Engineer: The target is large ribosomal subunit protein uL5: MAARLKEKFIKEIRPALQKELGLENTMAVPRIEKIVLNMGLGEATQNSKLLDPLVADLAAIAGQKPVTTRAKKSIAAFKVREGMPIGAMVTLRGDTMYEFLDRLISVGLPRVRDFRGVSTKSFDGRGNYTLGVRDQLIFPEIDISKVEKLKGMNITIVTTAQDDNSARALLKQFGVPFRQTA

The starting minibinder is: SLEEIAQLIINKFYQKYGIDEANILMFAVEYAKEKGEKELKKIIKAGAKMVADEFDDEDEELLKYQ

Computed backbone of the complex, before any changes:
Amino acid sequence: MAARLKEKFIKEIRPALQKELGLENTMAVPRIEKIVLNMGLGEATQNSKLLDPLVADLAAIAGQKPVTTRAKKSIAAFKVREGMPIGAMVTLRGDTMYEFLDRLISVGLPRVRDFRGVSTKSFDGRGNYTLGVRDQLIFPEIDISKVEKLKGMNITIVTTAQDDNSARALLKQFGVPFRQTA
Amino acid sequence: SLEEIAQLIINKFYQKYGIDEANILMFAVEYAKEKGEKELKKIIKAGAKMVADEFDDEDEELLKYQ
């Protein structure tokens, strides 16, 4: 069964974006390339009793096995040395990416406490967007009775858009609930 | 809230330095959350200094009321 948001992109979103952005070539229309999930592990990086359940939580959310992330440099202010394990990460592409995005928008984000929309400003100037969630409990895959520690996650949506305005238009068409400002 | 401010700083790290530095800050924030509000404020303050040039007026207003 094909991912719902993948079909929606091909049939509805891509044509609408082509018109909105004034693009003559369909292949120039921005698309979502990948979604990167990162969980910062804190003290759990040094304790397998804490680490293994958190890695399992991320695997359940993503539907694939995470990799350990390690610090690429030392930053004394954060007490981090190069090579130190700092988190767990998963990269989603293709159908699993669209299925995750659909669950995030339809189920996960509505569960956020006091949710008022996601920031319109969290773009990096190169068409990529980062969304932080407070903990893993917003995801339906997580069994609350088995969770020992809550950890924050960053969800980075990598697009082929060349600027923030194009990326925002793309994500808005997918249904990403941006915060409204007066 | 301090968590909202921490997330803002993480996003600015991603914008200025890239994913590797953002991941380091995420680790530090999660570690500090287990240690208490004082430690979290220390991490936020250190991070904010490193990305001070990335804030607009709205961001600076948020940082003043931490």

All structures and binding effects here are computed predictions, not measurements.

I'm tempted to drop the binder variant with glutamine 15 to tryptophan, methionine 26 to tyrosine and glycine 47 to phenylalanine. Would I miss a better binder?

Analyst: No, predicted binding falls sharply. In the parent sequence, Gln15 hydrogen-bonds to the target's Lys121 backbone, Met26 rests against target Asn38, Gly40, Met153 and Asn154, and Gly47 grazes target Phe78. The variant has no reliable bound model. Three new aromatic side chains may crowd the interface, but none can be singled out.

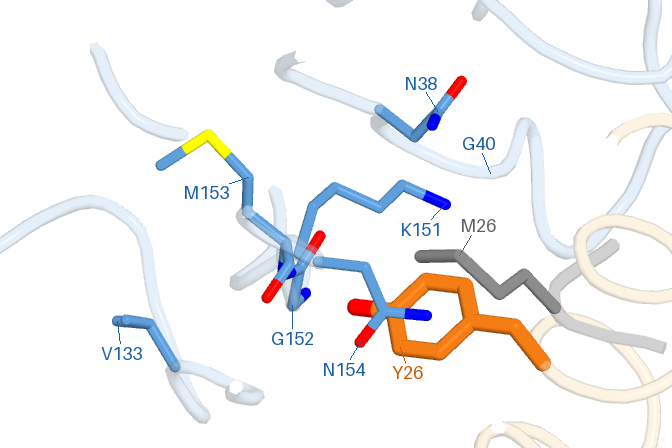
Methionine 26 (gray) to tyrosine (orange), with target residues in blue, including Asn38, Gly40, Met153 and Asn154. Each close-up shows one of several predicted models, with close polar atoms joined by dashes; the discussion ignores those that don't recur across predictions.

Engineer: Gain, loss or no change from isoleucine 24 to valine, glutamate 30 to lysine and lysine 33 to glutamine?

Analyst: A large predicted loss, without a convincing docked arrangement. Binder Ile24 normally nestles among target Ala71, Lys73, Ile75, Phe78 and Val80, a space valine may underfill. Binder Glu30 lies against target Lys151, which could repel a lysine, while binder Lys33 is peripheral.

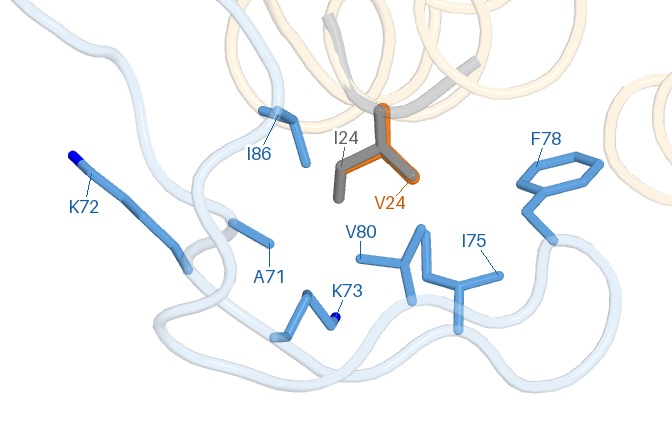
Isoleucine 24 to valine, with target Ala71, Ile75, Phe78 and Val80.

Engineer: What is the expected binding outcome of glutamate 3 to aspartate?

Analyst: Probably unchanged binding. The shorter side chain loses its packing against target Arg134 but keeps the salt bridge, suggesting either acid suffices. The parent sequence retains Glu3.

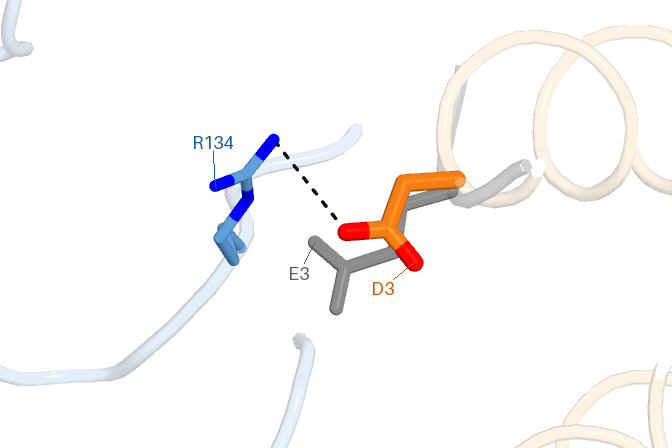
Glutamate 3 to aspartate, beside target Arg134.

Engineer: What affinity change is expected for glutamate 3 to arginine, glutamine 15 to glutamate and leucine 25 to asparagine?

Analyst: A large predicted decrease. With no dependable complex, the reasons are conjecture. Binder Arg3 would face target Arg134, and binder Glu15 target Asp124, both like-charge pairings. Binder Asn25 would also offer target Phe78 a polar neighbor instead of leucine.

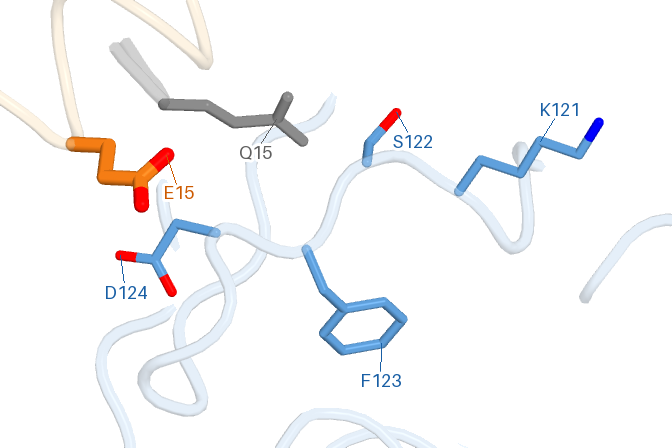
Glutamine 15 to glutamate, with target Lys121 through Asp124.

Engineer: Would I miss a better binder by dropping asparagine 11 to threonine, aspartate 20 to asparagine and phenylalanine 27 to tyrosine?

Analyst: Yes, keep that variant; it is predicted to bind better and becomes the parent sequence. In the binder's first helix, Thr11 settles against target Ser122, which asparagine only brushes. In the second, Asn20 adds a hydrogen bond to the target's Lys72 backbone. Binder Tyr27 keeps phenylalanine's contacts with target Gly42, Thr45, Val80, Met84 and Ile86. This variant alone cannot apportion the credit.

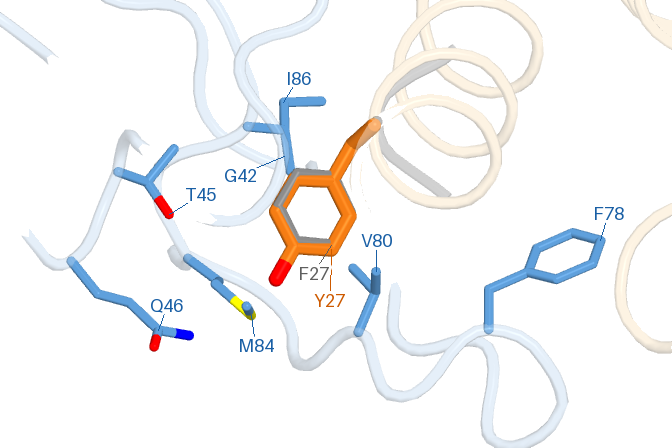
Phenylalanine 27 to tyrosine, among target Gly42, Thr45, Val80, Met84 and Ile86.

Engineer: Gain, loss or no change from methionine 26 to glutamine?

Analyst: A steep loss in predicted binding. Glutamine hydrogen-bonds to target Asn154 but gives up methionine's packing against target Asn38, Gly40, Met153 and Asn154. Binder Gln15 also loses its bond to the target's Lys121 backbone. A flexible, nonpolar filling apparently matters more here than an extra hydrogen bond.

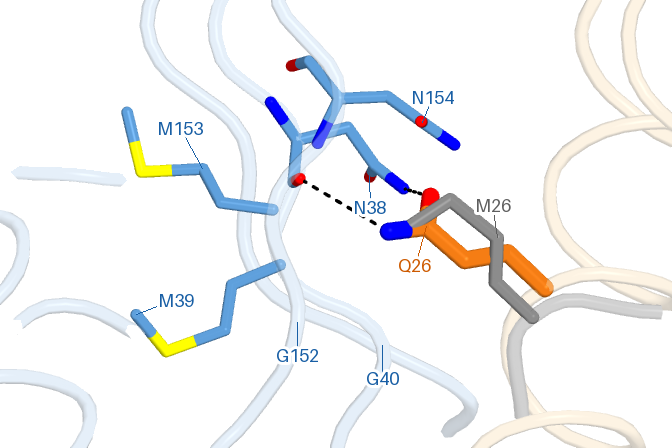
Methionine 26 to glutamine, with target Asn38, Gly40, Met153 and Asn154.

Engineer: What binding outcome is expected from glutamine 7 to methionine?

Analyst: Probably much weaker binding, by the prediction. Both side chains lie against target Gly132, but methionine lacks the amide that hydrogen-bonds to target Asn154. That bond appears important.

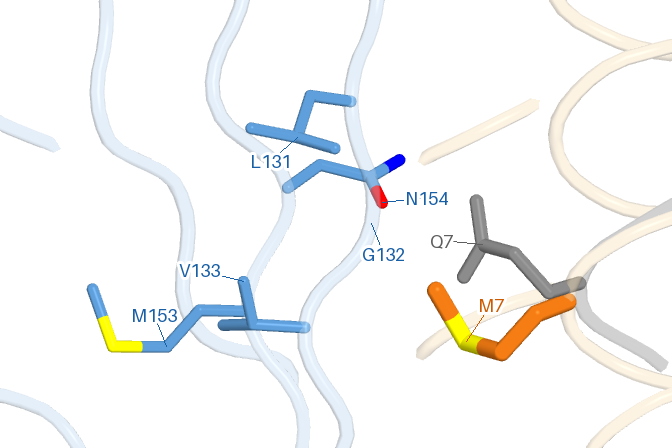
Glutamine 7 to methionine, near target Gly132 and Asn154.

Engineer: What is the expected affinity change for glutamate 30 to lysine alone?

Analyst: A large computed decrease, and the binder cannot be placed reliably. Its Glu30 touches target Gly40 and Lys151 and hydrogen-bonds to the Gly152 backbone. Lysine presumably forfeits that bond and repels target Lys151. This could also account for the earlier loss involving this substitution, though it doesn't clear the other two.

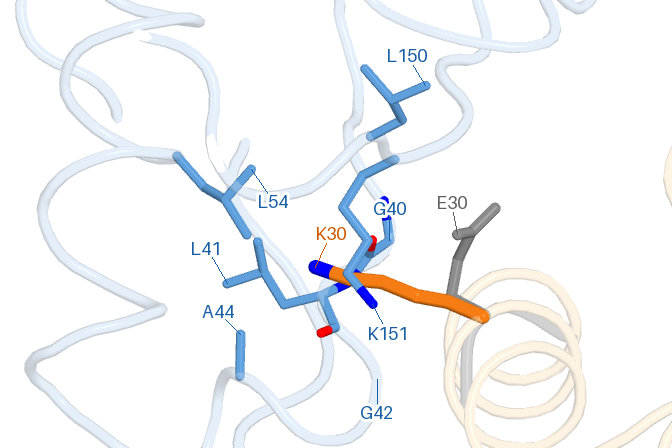
Glutamate 30 to lysine, with the variant laid onto the earlier design's pose near target Gly40 and Lys151.

Engineer: I'm tempted to skip the reversal, tyrosine 27 to phenylalanine. Would I miss a better binder?

Analyst: No, drop it; predicted binding declines. Both rings touch the same target residues, so the contacts don't explain the difference. Still, this isolates a benefit from tyrosine, which stays.

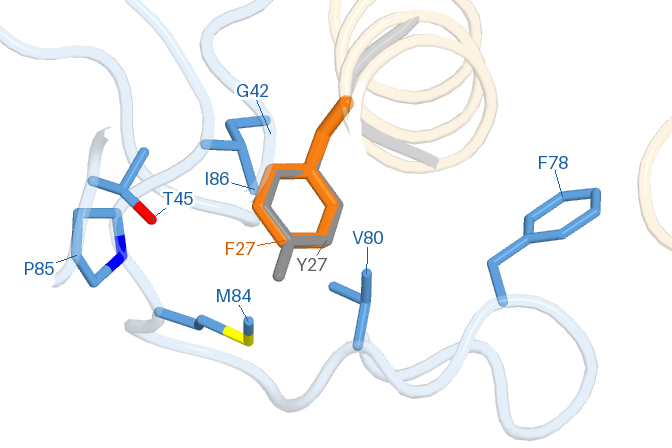
Tyrosine 27 to phenylalanine, with target Gly42, Thr45, Val80, Met84 and Ile86.

Engineer: Gain, loss or no change from glutamine 7 to asparagine, asparagine 20 to glutamate and leucine 25 to phenylalanine?

Analyst: A large modelled loss. The binder's shorter Asn7 misses the hydrogen bond to target Asn154. Its Glu20 trades a backbone bond with target Lys72 for a salt bridge, while its Phe25 still meets target Phe78. Binder Tyr14 and Tyr27 also lose some packing. The missing bond at position 7 echoes the methionine result, but any of the substitutions may contribute.

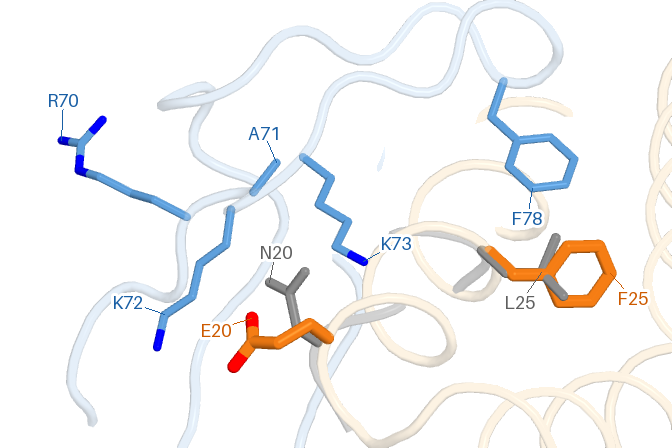
Asparagine 20 to glutamate and leucine 25 to phenylalanine, with target Lys72, Lys73 and Phe78.

Engineer: What is the expected outcome of glutamine 7 to glutamate, asparagine 20 to glutamate and isoleucine 43 to leucine?

Analyst: Greatly diminished binding is predicted, with no trustworthy bound structure. Two hydrogen-bonding amides become acids, which cannot act as donors to target Asn154 or the Lys72 backbone. Leucine might also fit differently where binder Ile43 meets target Phe78. Their separate effects are unknown.

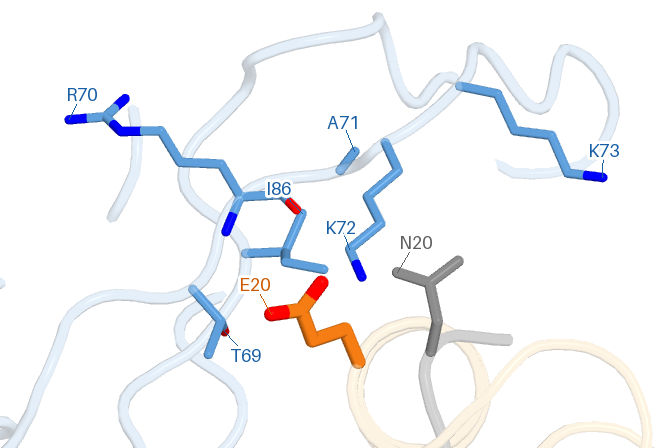
Asparagine 20 to glutamate, near target Arg70, Ala71 and Lys72.

Engineer: How should affinity change with isoleucine 19 to threonine, asparagine 23 to tyrosine and glutamate 30 to aspartate?

Analyst: An increase is predicted, making this the parent sequence. Binder Tyr23 replaces a hydrogen bond to target Asn38 with packing across Asn38 and Thr69. Binder Asp30 bonds to the target backbone at Gly42 instead of Gly152 and forms a salt bridge with target Lys151. Position 19 goes from skimming target Val36 to no lasting contact. Meanwhile, binder Tyr14 leaves target Asp124 and Thr156 and hydrogen-bonds to Asn154. The new ring's broader coverage may help, but it isn't isolated.

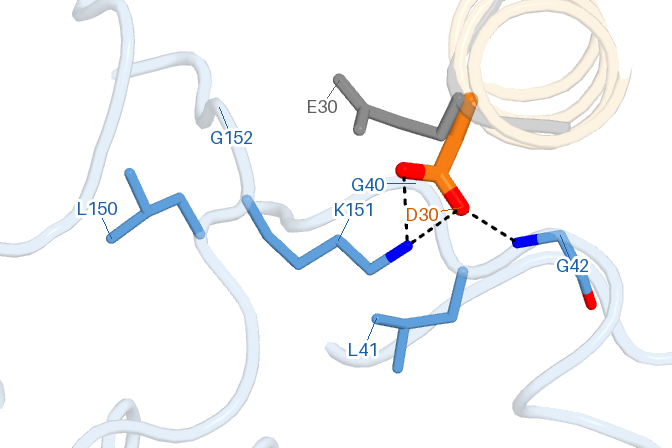
Glutamate 30 to aspartate, with target Gly40, Gly42, Lys151 and Gly152.

Engineer: Would dropping lysine 41 to arginine mean missing a better binder?

Analyst: No, predicted binding is about the same. Neither side chain at this third-helix position consistently reaches the target, and the charge is conserved. The binder keeps Lys41.

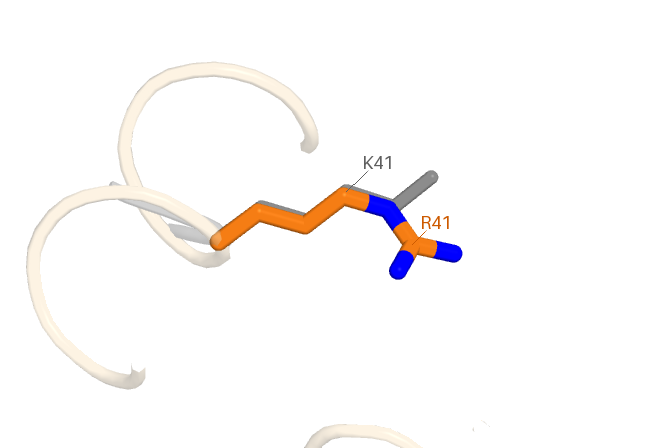
Lysine 41 to arginine, with no target residue close enough to draw.

Engineer: Gain, loss or no change from returning aspartate 30 to glutamate?

Analyst: A predicted gain, and it is carried forward. Glutamate recovers the bond to the target's Gly152 backbone, giving up the Gly42 bond and Lys151 salt bridge. Binder Tyr27 also gains contact with target Thr45. The longer reach may suit this loop better. The preceding improvement therefore seems to come from binder Thr19, Tyr23 or both, despite the aspartate.

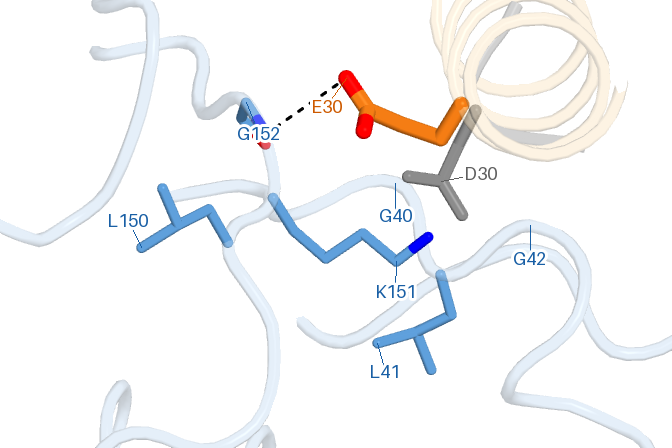
Aspartate 30 to glutamate, with target Gly40, Gly42, Lys151 and Gly152.

Engineer: What binding outcome is expected from glutamine 15 to phenylalanine, lysine 33 to arginine and glutamate 58 to isoleucine?

Analyst: Much weaker predicted binding. Binder Phe15 touches target Asp124 and Asn128 but cannot reproduce glutamine's bonds to the Lys121 and Phe123 backbone. Binder Arg33 brings positive charge close to target Arg134, and binder Ile58 loses the salt bridge to target Lys121. Binder Tyr14 also loses its bond to target Asn154. These costs may add up.

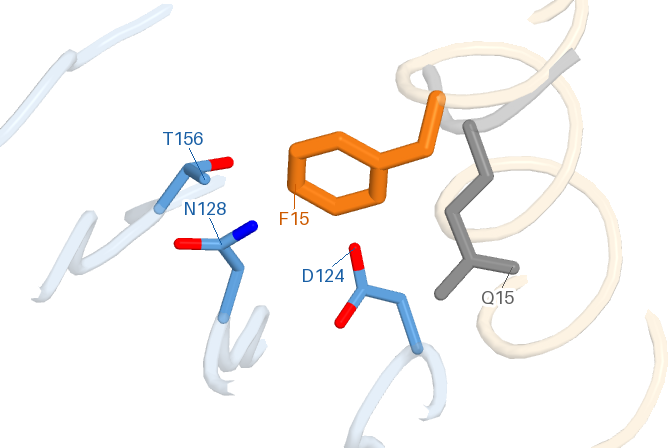
Glutamine 15 to phenylalanine, with the old binder laid onto the new pose near target Asp124, Asn128 and Thr156.

Engineer: Which design is best overall?

Analyst: The one combining asparagine 11 to threonine, isoleucine 19 to threonine, aspartate 20 to asparagine, asparagine 23 to tyrosine and phenylalanine 27 to tyrosine. Its interface is confidently modelled, and it is predicted to bind far better than the start.

Its sequence is: SLEEIAQLIITKFYQKYGTNEAYILMYAVEYAKEKGEKELKKIIKAGAKMVADEFDDEDEELLKYQ

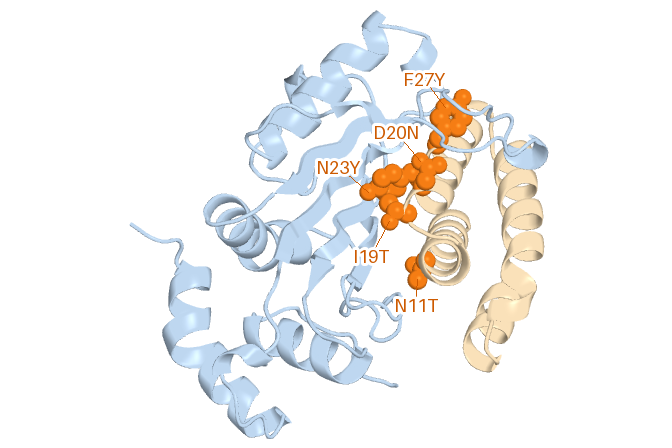
The final complex, with the target pale blue, the binder pale orange and side chains differing from the start as orange spheres.

Engineer: What does this target want from a binder?

Analyst: The predictions favor a second helix that packs broadly: Ile24 and Tyr27 against the nonpolar patch around target Val80, Met26 against target Met153, and possibly Tyr23 over target Asn38 and Thr69. Nonpolar binder residues, including Phe13, Leu25, Ile43 and Met50, surround target Phe78.

They also favor well-placed hydrogen bonds: binder Gln7 to target Asn154, and binder Glu30 to the target's Gly152 backbone. Binder Gln15 and Asn20 bond to the target backbone too, though their evidence comes from combined substitutions. Acidic side chains complement target Arg134 and Lys121.

The clearest things to avoid are lysine at binder position 30, glutamine at 26 and losing the hydrogen bond at 7. Aromatics at 15 and positive charge near target Arg134 also look unfavorable, with less certainty.